# A nanobody on the helical face of a transposase

How do you hold on to a protein surface that is oily and charged at once? That was the problem posed by this site on an IS200/IS605 family transposase from the Bacteroidota/Chlorobiota group. Its helices presented phenylalanines and small aliphatic side chains close to a scattering of acids and amides. A binder had to cover the former while offering the latter something in return for the water they lost.

The target sequence was: MKCHLIFCIKYRRKILYGKFDDDIKTIFQSVADNSDFDIDIMETDKDHVHFLISYPPNLSVTSIVRKLKQESTIFAWKFHSYTLKQYFWKKRTLWSDGYFVCSIGEANPNTVREYIRNQG

We began with this nanobody: QVQLVESGGGVVQTGDSLMLSCTVSGHLFEYLSAGWFRQTPRKQREFVAAIDPSGSTTIYGNSVKGRFTVSRDNAKNMVYLRMNSLKPEDTAVYFCAVQLNLSVLIRGGRKLRYWGQGTQVTVSS

Predicted structure:
Amino acid sequence: MKCHLIFCIKYRRKILYGKFDDDIKTIFQSVADNSDFDIDIMETDKDHVHFLISYPPNLSVTSIVRKLKQESTIFAWKFHSYTLKQYFWKKRTLWSDGYFVCSIGEANPNTVREYIRNQG
Amino acid sequence: QVQLVESGGGVVQTGDSLMLSCTVSGHLFEYLSAGWFRQTPRKQREFVAAIDPSGSTTIYGNSVKGRFTVSRDNAKNMVYLRMNSLKPEDTAVYFCAVQLNLSVLIRGGRKLRYWGQGTQVTVSS
């Protein structure tokens, strides 16, 4: 099965660039390597990440999202705590709650833009 | 992103030694576990060796234990596999991999995201 998956940095902080962006992508790939799903495409754009995911029918999208968010938050804070404290001083957070998901070929550009705009 | 390039393969005789190298790009290497796998045309990819980020923990597949040594140089972003007492059964394409969790490498569990062309090792009788 395949889906588009998008989630955003909490408060729409534009931190997905340079060294942090490279490291977050490495972390996501390592998570997928330890999982029953594959990341076919991964693209970042300052404050959000877009995945194309391939996964078996017995694996829920909710579990994929949980794993990607939880593991990336742990390792991002381990490697980049100084940078992240500038943006998230109260709690060790990274991603907004929720996510956007749709089937292959059913992504509506307006729906995707509305999801991204409402994050913040 | 992480890119891995294996090198050092070749044709050797039974009983010879050989050292493989793997260059790992990026600045997370010091936090990643690294490992070696090998594949022949008729078999599934086999776990060979793994090493934790500090170099203090090493694990070997049963078929190579006592003959092969995995090591790393974090300053050079390099992983090494020294292969001693080579046998015809060691003939394979050797791949390196990195992973946040050493246990993933030990289990040989999931497919590697980046495995370049690998490096061929051929051991003649």

Everything I describe, structures and binding effects alike, was computed and never measured. Residues are numbered sequentially along each chain, without an antibody numbering scheme, and every replacement was made in the binder.

## CDR3 along the helix

In the first step, L100→P/R110→K, compared with the starting design, was predicted to reduce affinity for the target. L100, in CDR3, had rested against the target's I27, S30, F75 and F79, with a backbone hydrogen bond to S30, while R110 had no steady partner. The variant could not be placed with confidence. Proline restricts a loop and lacks a backbone NH, but with two replacements we could not assign the blame.

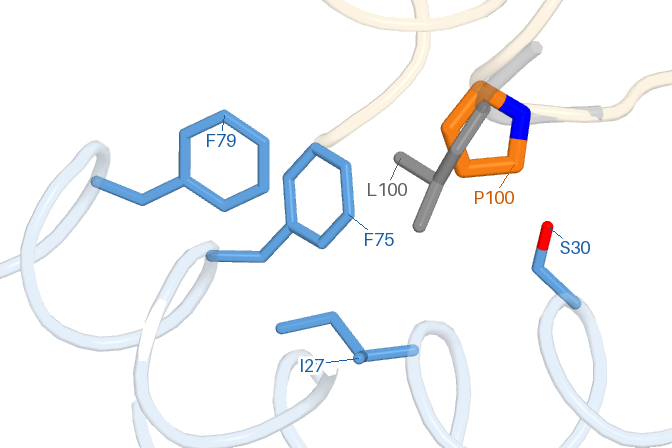
L100→P, laid onto the earlier pose beside the target's I27, S30, F75 and F79, with the old side chain gray, the new one orange and target residues blue. These views use one predicted model apiece and draw its polar contacts as dashes; the text counts only contacts that most of the models share.

Next came R110→K alone, which basically pushed predicted binding downward. The charge was unchanged and there had been no steady contact to lose, yet the pose again became uncertain. The contacts did not explain this, and we dropped the replacement.

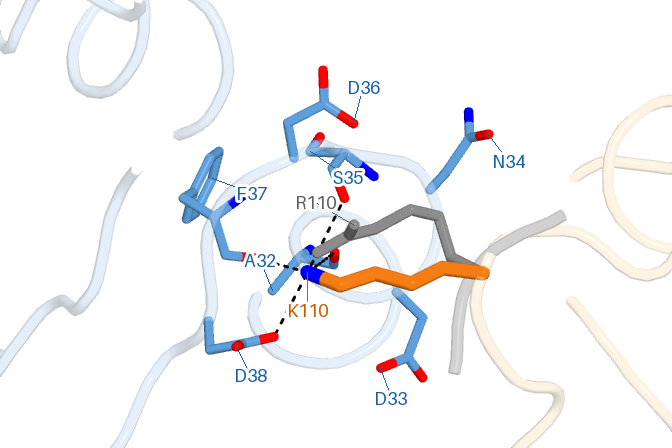
R110→K near the target's stretch from A32 to D38.

It seemed that Q99→N left computed affinity higher. The glutamine, in CDR3, had leaned on the target's S30 and hydrogen-bonded to both its side chain and its backbone. Asparagine, one carbon shorter, bonded to the target's D33 instead. An amide donating to a carboxylate can be a favorable pairing, and perhaps the shorter arm suited the spacing. We carried N99 forward.

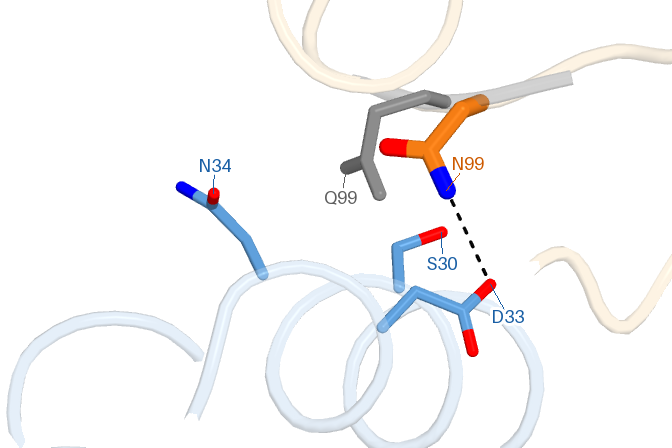
Q99→N with the target's S30, D33 and N34.

## The surface around the target's F79

With L28→I in place, the binder was predicted to match the best design so far. Either side chain at this CDR1 position lay against the target's D23, T26 and F79, although the binder's L100 lost touch with F79 in the variant. Moving the branch of a hydrophobic side chain apparently mattered little, and leucine stayed.

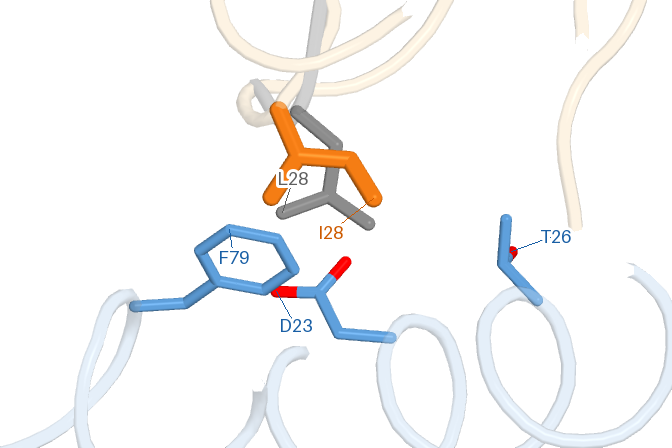
L28→I with the target's D23, T26 and F79.

L28→R was likely, by the calculation, very detrimental to binding. You might have expected arginine to welcome the target's D23, but no reliable pose emerged. Since isoleucine had been tolerated, I inferred that the surface between T26 and F79 preferred a compact nonpolar partner to a long, charged one.

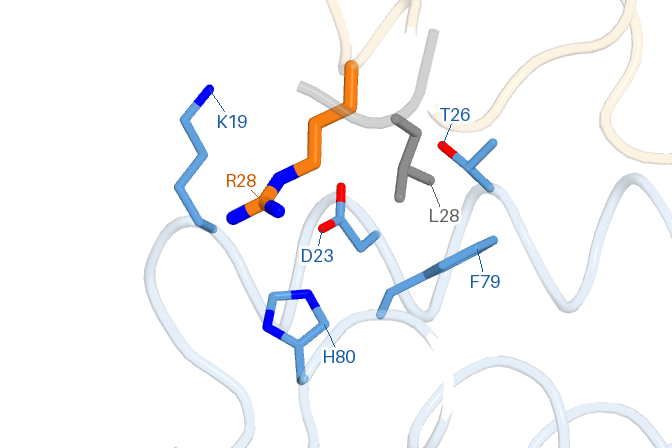
L28→R among the target's K19, D23, T26, F79 and H80.

Carrying Y31→M/K111→T, the binder was expected to attach far less firmly. Y31, in CDR1, had touched the target's F79. K111, in CDR3, had formed a salt bridge with the target's D38, rested on D33 and hydrogen-bonded to the backbone of A32, S35 and F37. Threonine has neither the reach nor the charge for that job. This offered a plausible reason for the unresolved pose, though the step did not separate the two replacements.

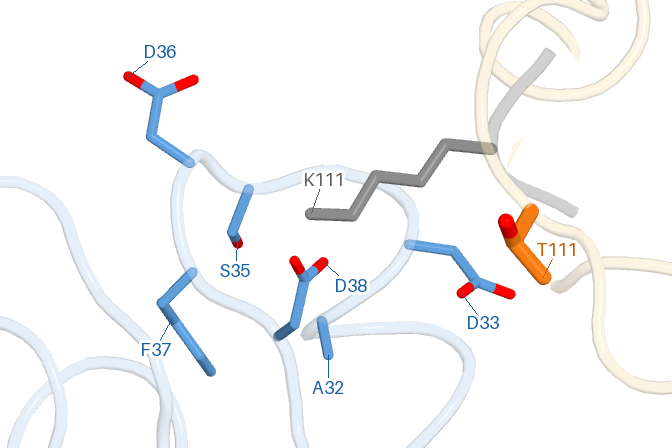
K111→T with the target's A32, D33, S35, F37 and D38.

L100→R, compared with the best design so far, was predicted to reduce affinity sharply. Leucine had covered the patch made by the target's I27, S30, F75 and F79, and with arginine the binder had no dependable placement. Putting a charge on that largely oily surface probably cost too much in lost hydration, even with the target's E71 nearby.

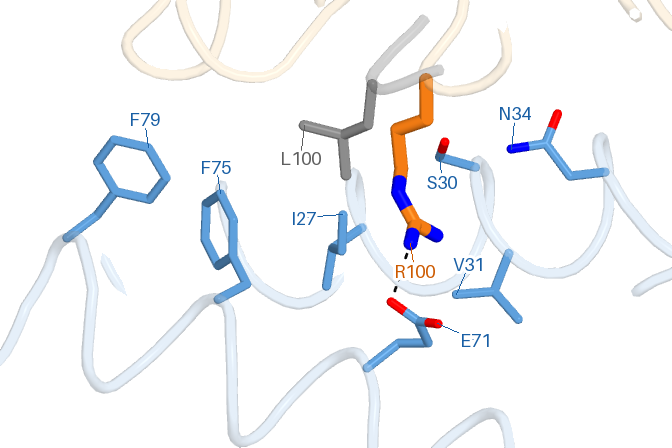
L100→R with the target's I27, S30, E71, F75 and F79.

## CDR3 from the helix to its polar edge

Basically, N99→Y/V104→I pushed modelled binding steeply downward. N99 had bonded to the target's D33, and V104 had sat against N34. Both replacements added bulk, and tyrosine also removed the short amide. Crowding was a reasonable guess, but without a trustworthy pose or separate variants, I could not say where.

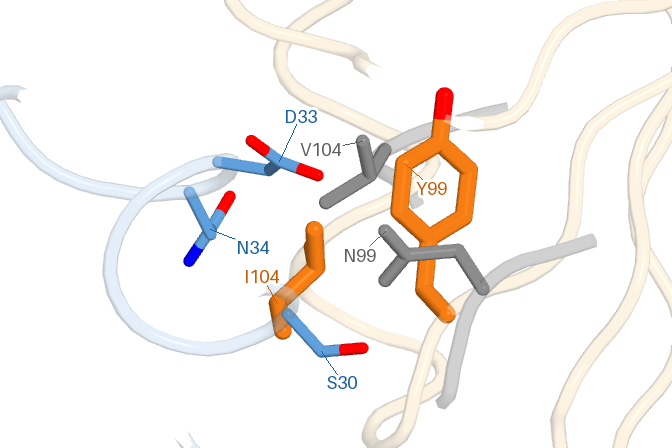
N99→Y/V104→I with the target's S30, D33 and N34.

It seemed that L100→N left predicted affinity much lower. Asparagine is close to leucine in size and carries no charge, yet the binder again failed to settle into a clear pose. Taken with the arginine result, this suggested that the target's I27, F75 and F79 needed nonpolar cover, and that similar size was not enough.

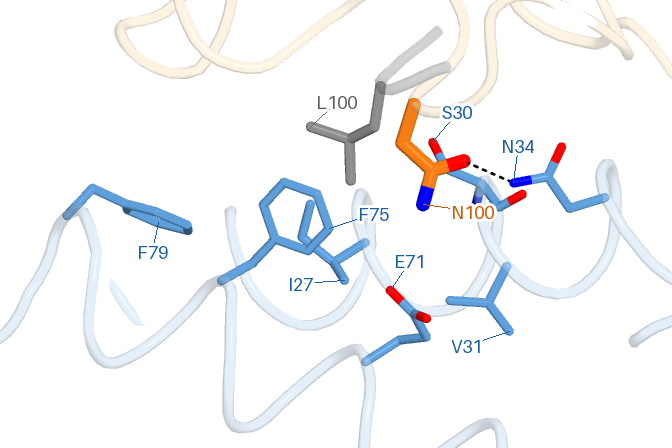
L100→N with the target's I27, S30, F75 and F79.

With R107→L in place, the binder underperformed the best design so far in the calculations. This CDR3 arginine had hydrogen-bonded to the target's N34, whereas leucine found no lasting contact. The binder's V104 picked up contact with D33, apparently too little to compensate. This polar edge seemed to reward a long hydrogen-bond donor, so R107 remained.

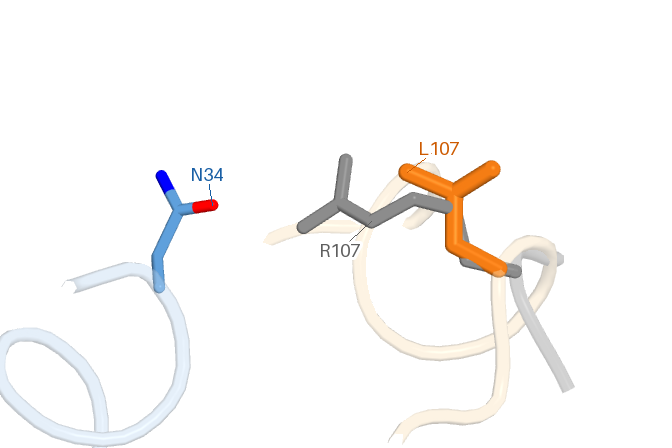
R107→L beside the target's N34.

Y114→D was likely beneficial for binding, according to the prediction. The tyrosine, at the end of CDR3, had lain on the target's T26 and Q29, while aspartate made no steady contact. Elsewhere, the binder's H27 gained packing against D23, and its V104 and L112 against D33. Its V2 let go of T26, and its R113 lost a backbone hydrogen bond to D33. Removing the ring may have let the binder seat itself differently, although the contacts gave no direct explanation. We kept D114.

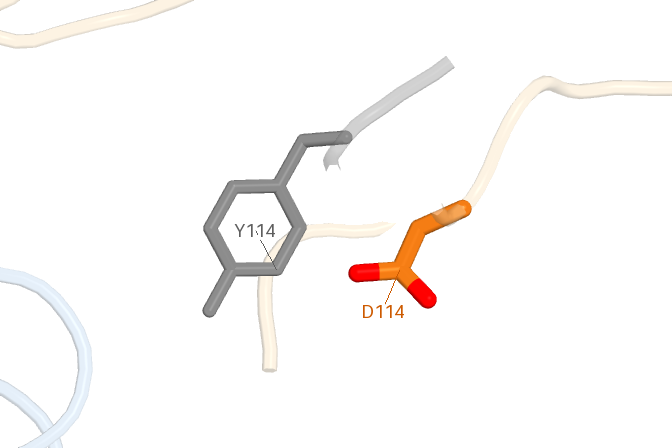
Y114→D, with the old binder laid onto the new pose and no target residue close enough to be drawn.

## CDR1 and CDR3 around the target's phenylalanines

Carrying H27→W/L28→W, the binder was predicted to hold the target much less firmly. H27 had touched the target's K19 and D23 and hydrogen-bonded to D23, while L28 had covered D23, T26 and F79. No convincing pose survived. Two adjacent indoles may simply have been too large, though either alone could have been responsible.

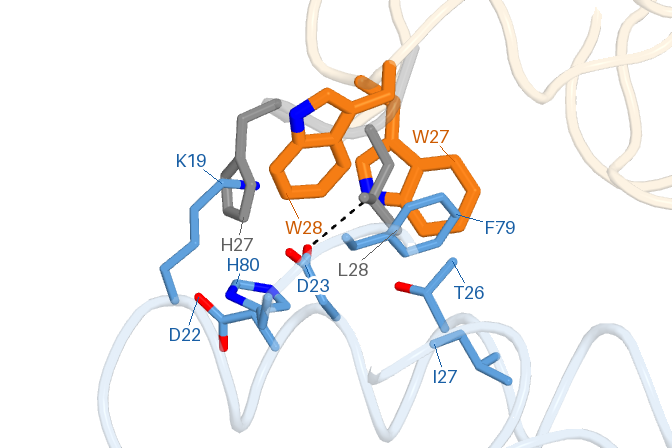
H27→W/L28→W with the target's K19, D23, T26 and F79.

Y31→M, now on its own, was predicted to reduce affinity relative to the best design so far. Methionine still touched the target's F79, as tyrosine had, so the contacts did not account for the loss. The drop was milder than with K111→T alongside, which hinted that the lysine mattered, although the background had since changed.

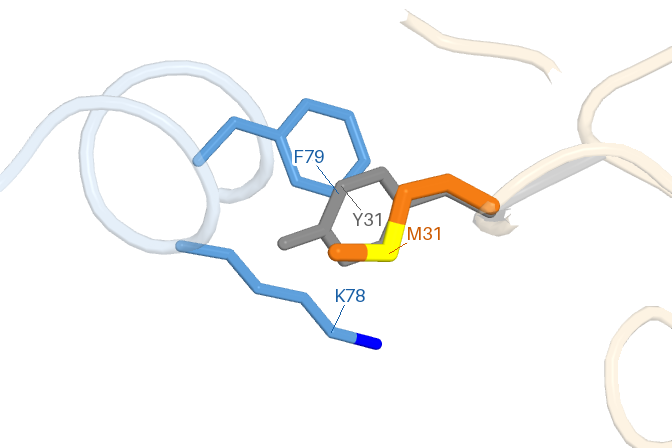
Y31→M with the target's K78 and F79.

Basically, Y31→R/N101→F pushed computed binding strongly upward. Arginine kept position 31 in contact with the target's F79, and its flat, charged end is a group that can lie well against a ring. In CDR3, N101 had touched only the target's N34, but phenylalanine spread across S30, V31, N34 and F75. Covering that partly nonpolar surface was an attractive explanation, though the pair shared the credit. Both went forward.

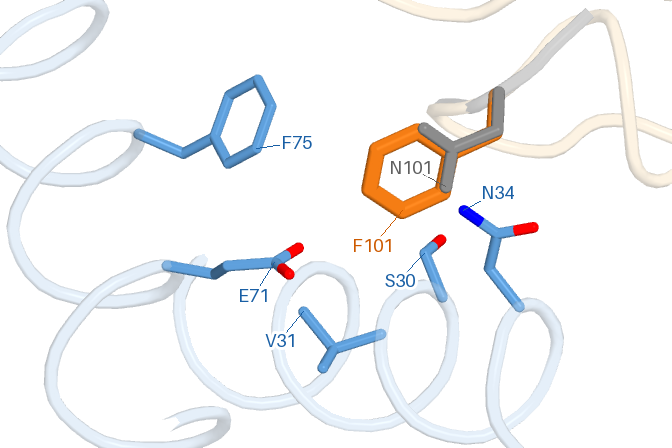
N101→F with the target's S30, V31, N34, E71 and F75.

It seemed that F101→M left expected affinity far lower. Methionine still reached the target's N34 and F75 but gave up S30 and V31. A flexible hydrophobic chain apparently could not stand in for a broad, rigid ring.

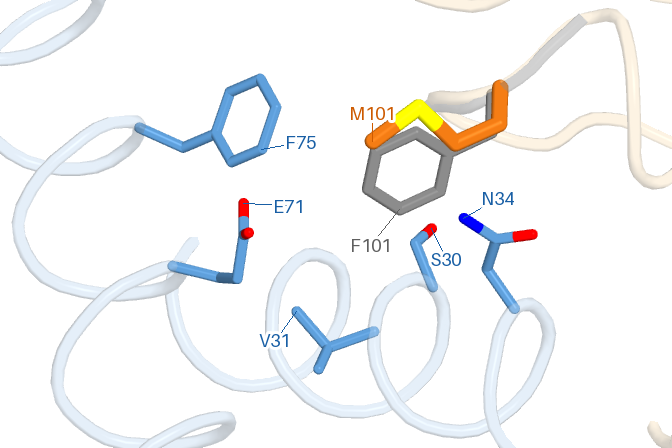
F101→M with the target's S30, V31, N34 and F75.

With L32→Y in place, the binder's predicted affinity matched that of the best design so far. Both residues at this CDR1 position rested on the target's T26. The binder's S103 gained a hydrogen bond to N34, but N99 lost its packing on S30, L100 its backbone bond to S30, and R113 its bond to the backbone of I39. The rearrangement brought no net benefit, and we retained leucine.

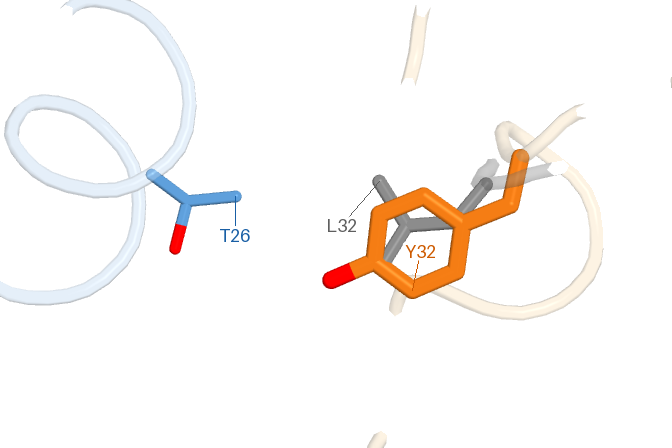
L32→Y beside the target's T26.

F101→I was likely, in the modelling, highly detrimental to binding. Of the ring's partners on the target, isoleucine kept only N34, losing S30, V31 and F75. Next door, the binder's N99 lost its packing on S30 and L100 its backbone hydrogen bond there. As with methionine, hydrophobicity alone seemed insufficient, and the ring may also have helped seat its neighbors.

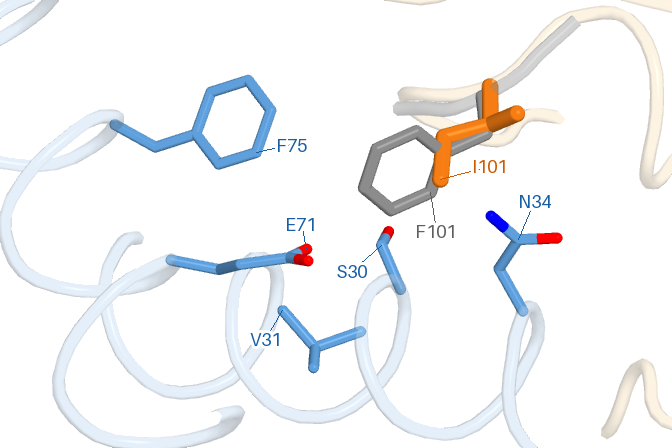
F101→I with the target's S30, V31, N34 and F75.

Carrying R113→Q, the binder was expected to attach with about equal firmness. This CDR3 arginine had hydrogen-bonded to the backbone of the target's I39, which glutamine only grazed. That bond evidently contributed little, perhaps because water could readily replace it. The replacement was not kept.

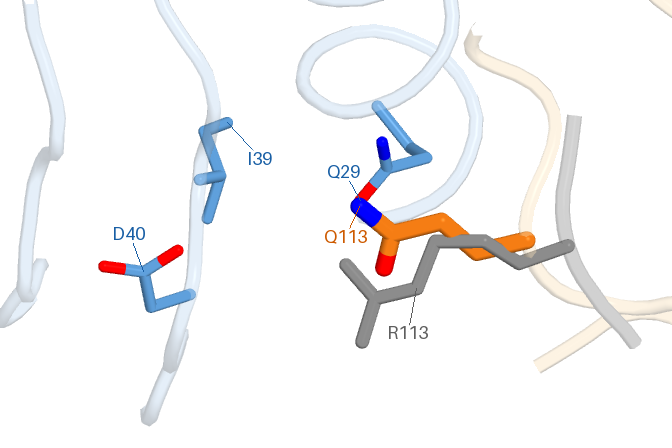
R113→Q with the target's Q29, I39 and D40.

## What this surface asked for

The best design overall combined Y31→R, Q99→N, N101→F and Y114→D. It had a confidently modelled interface and was predicted to bind far better than the start.

Its sequence was: QVQLVESGGGVVQTGDSLMLSCTVSGHLFERLSAGWFRQTPRKQREFVAAIDPSGSTTIYGNSVKGRFTVSRDNAKNMVYLRMNSLKPEDTAVYFCAVNLFLSVLIRGGRKLRDWGQGTQVTVSS

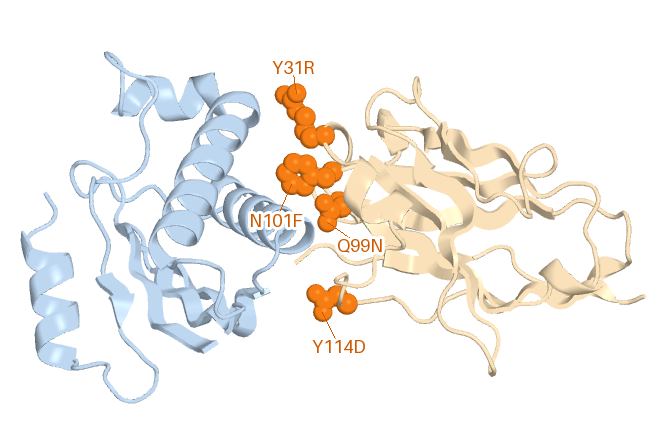
The final complex, with the target pale blue, the binder pale orange and the side chains that differ from the start as orange spheres.

So what did the predictions favor? At the center, they favored nonpolar cover for the target's F75 and F79 and the adjoining helix: leucine at binder position 100, an aromatic ring at 101, and leucine or isoleucine at 28. Around that core they favored polar partners, with a short amide at 99 for the target's D33 and arginine at 107 for N34. Lysine at 111, reaching D38 and the nearby backbone, looked worth preserving, though it was never changed alone. Position 114 did better with aspartate than tyrosine, and arginine at 31 was supported only in company with F101. Positions 32 and 113 tolerated the alternatives tried.

The predictions argued against charge at 28, polar side chains at 100, aliphatic substitutes at 101, methionine at 31, lysine at 110, and paired increases in bulk at 27 and 28 or at 99 and 104. They favored a closely fitted hydrophobic center, with charges and hydrogen-bond donors around its edge.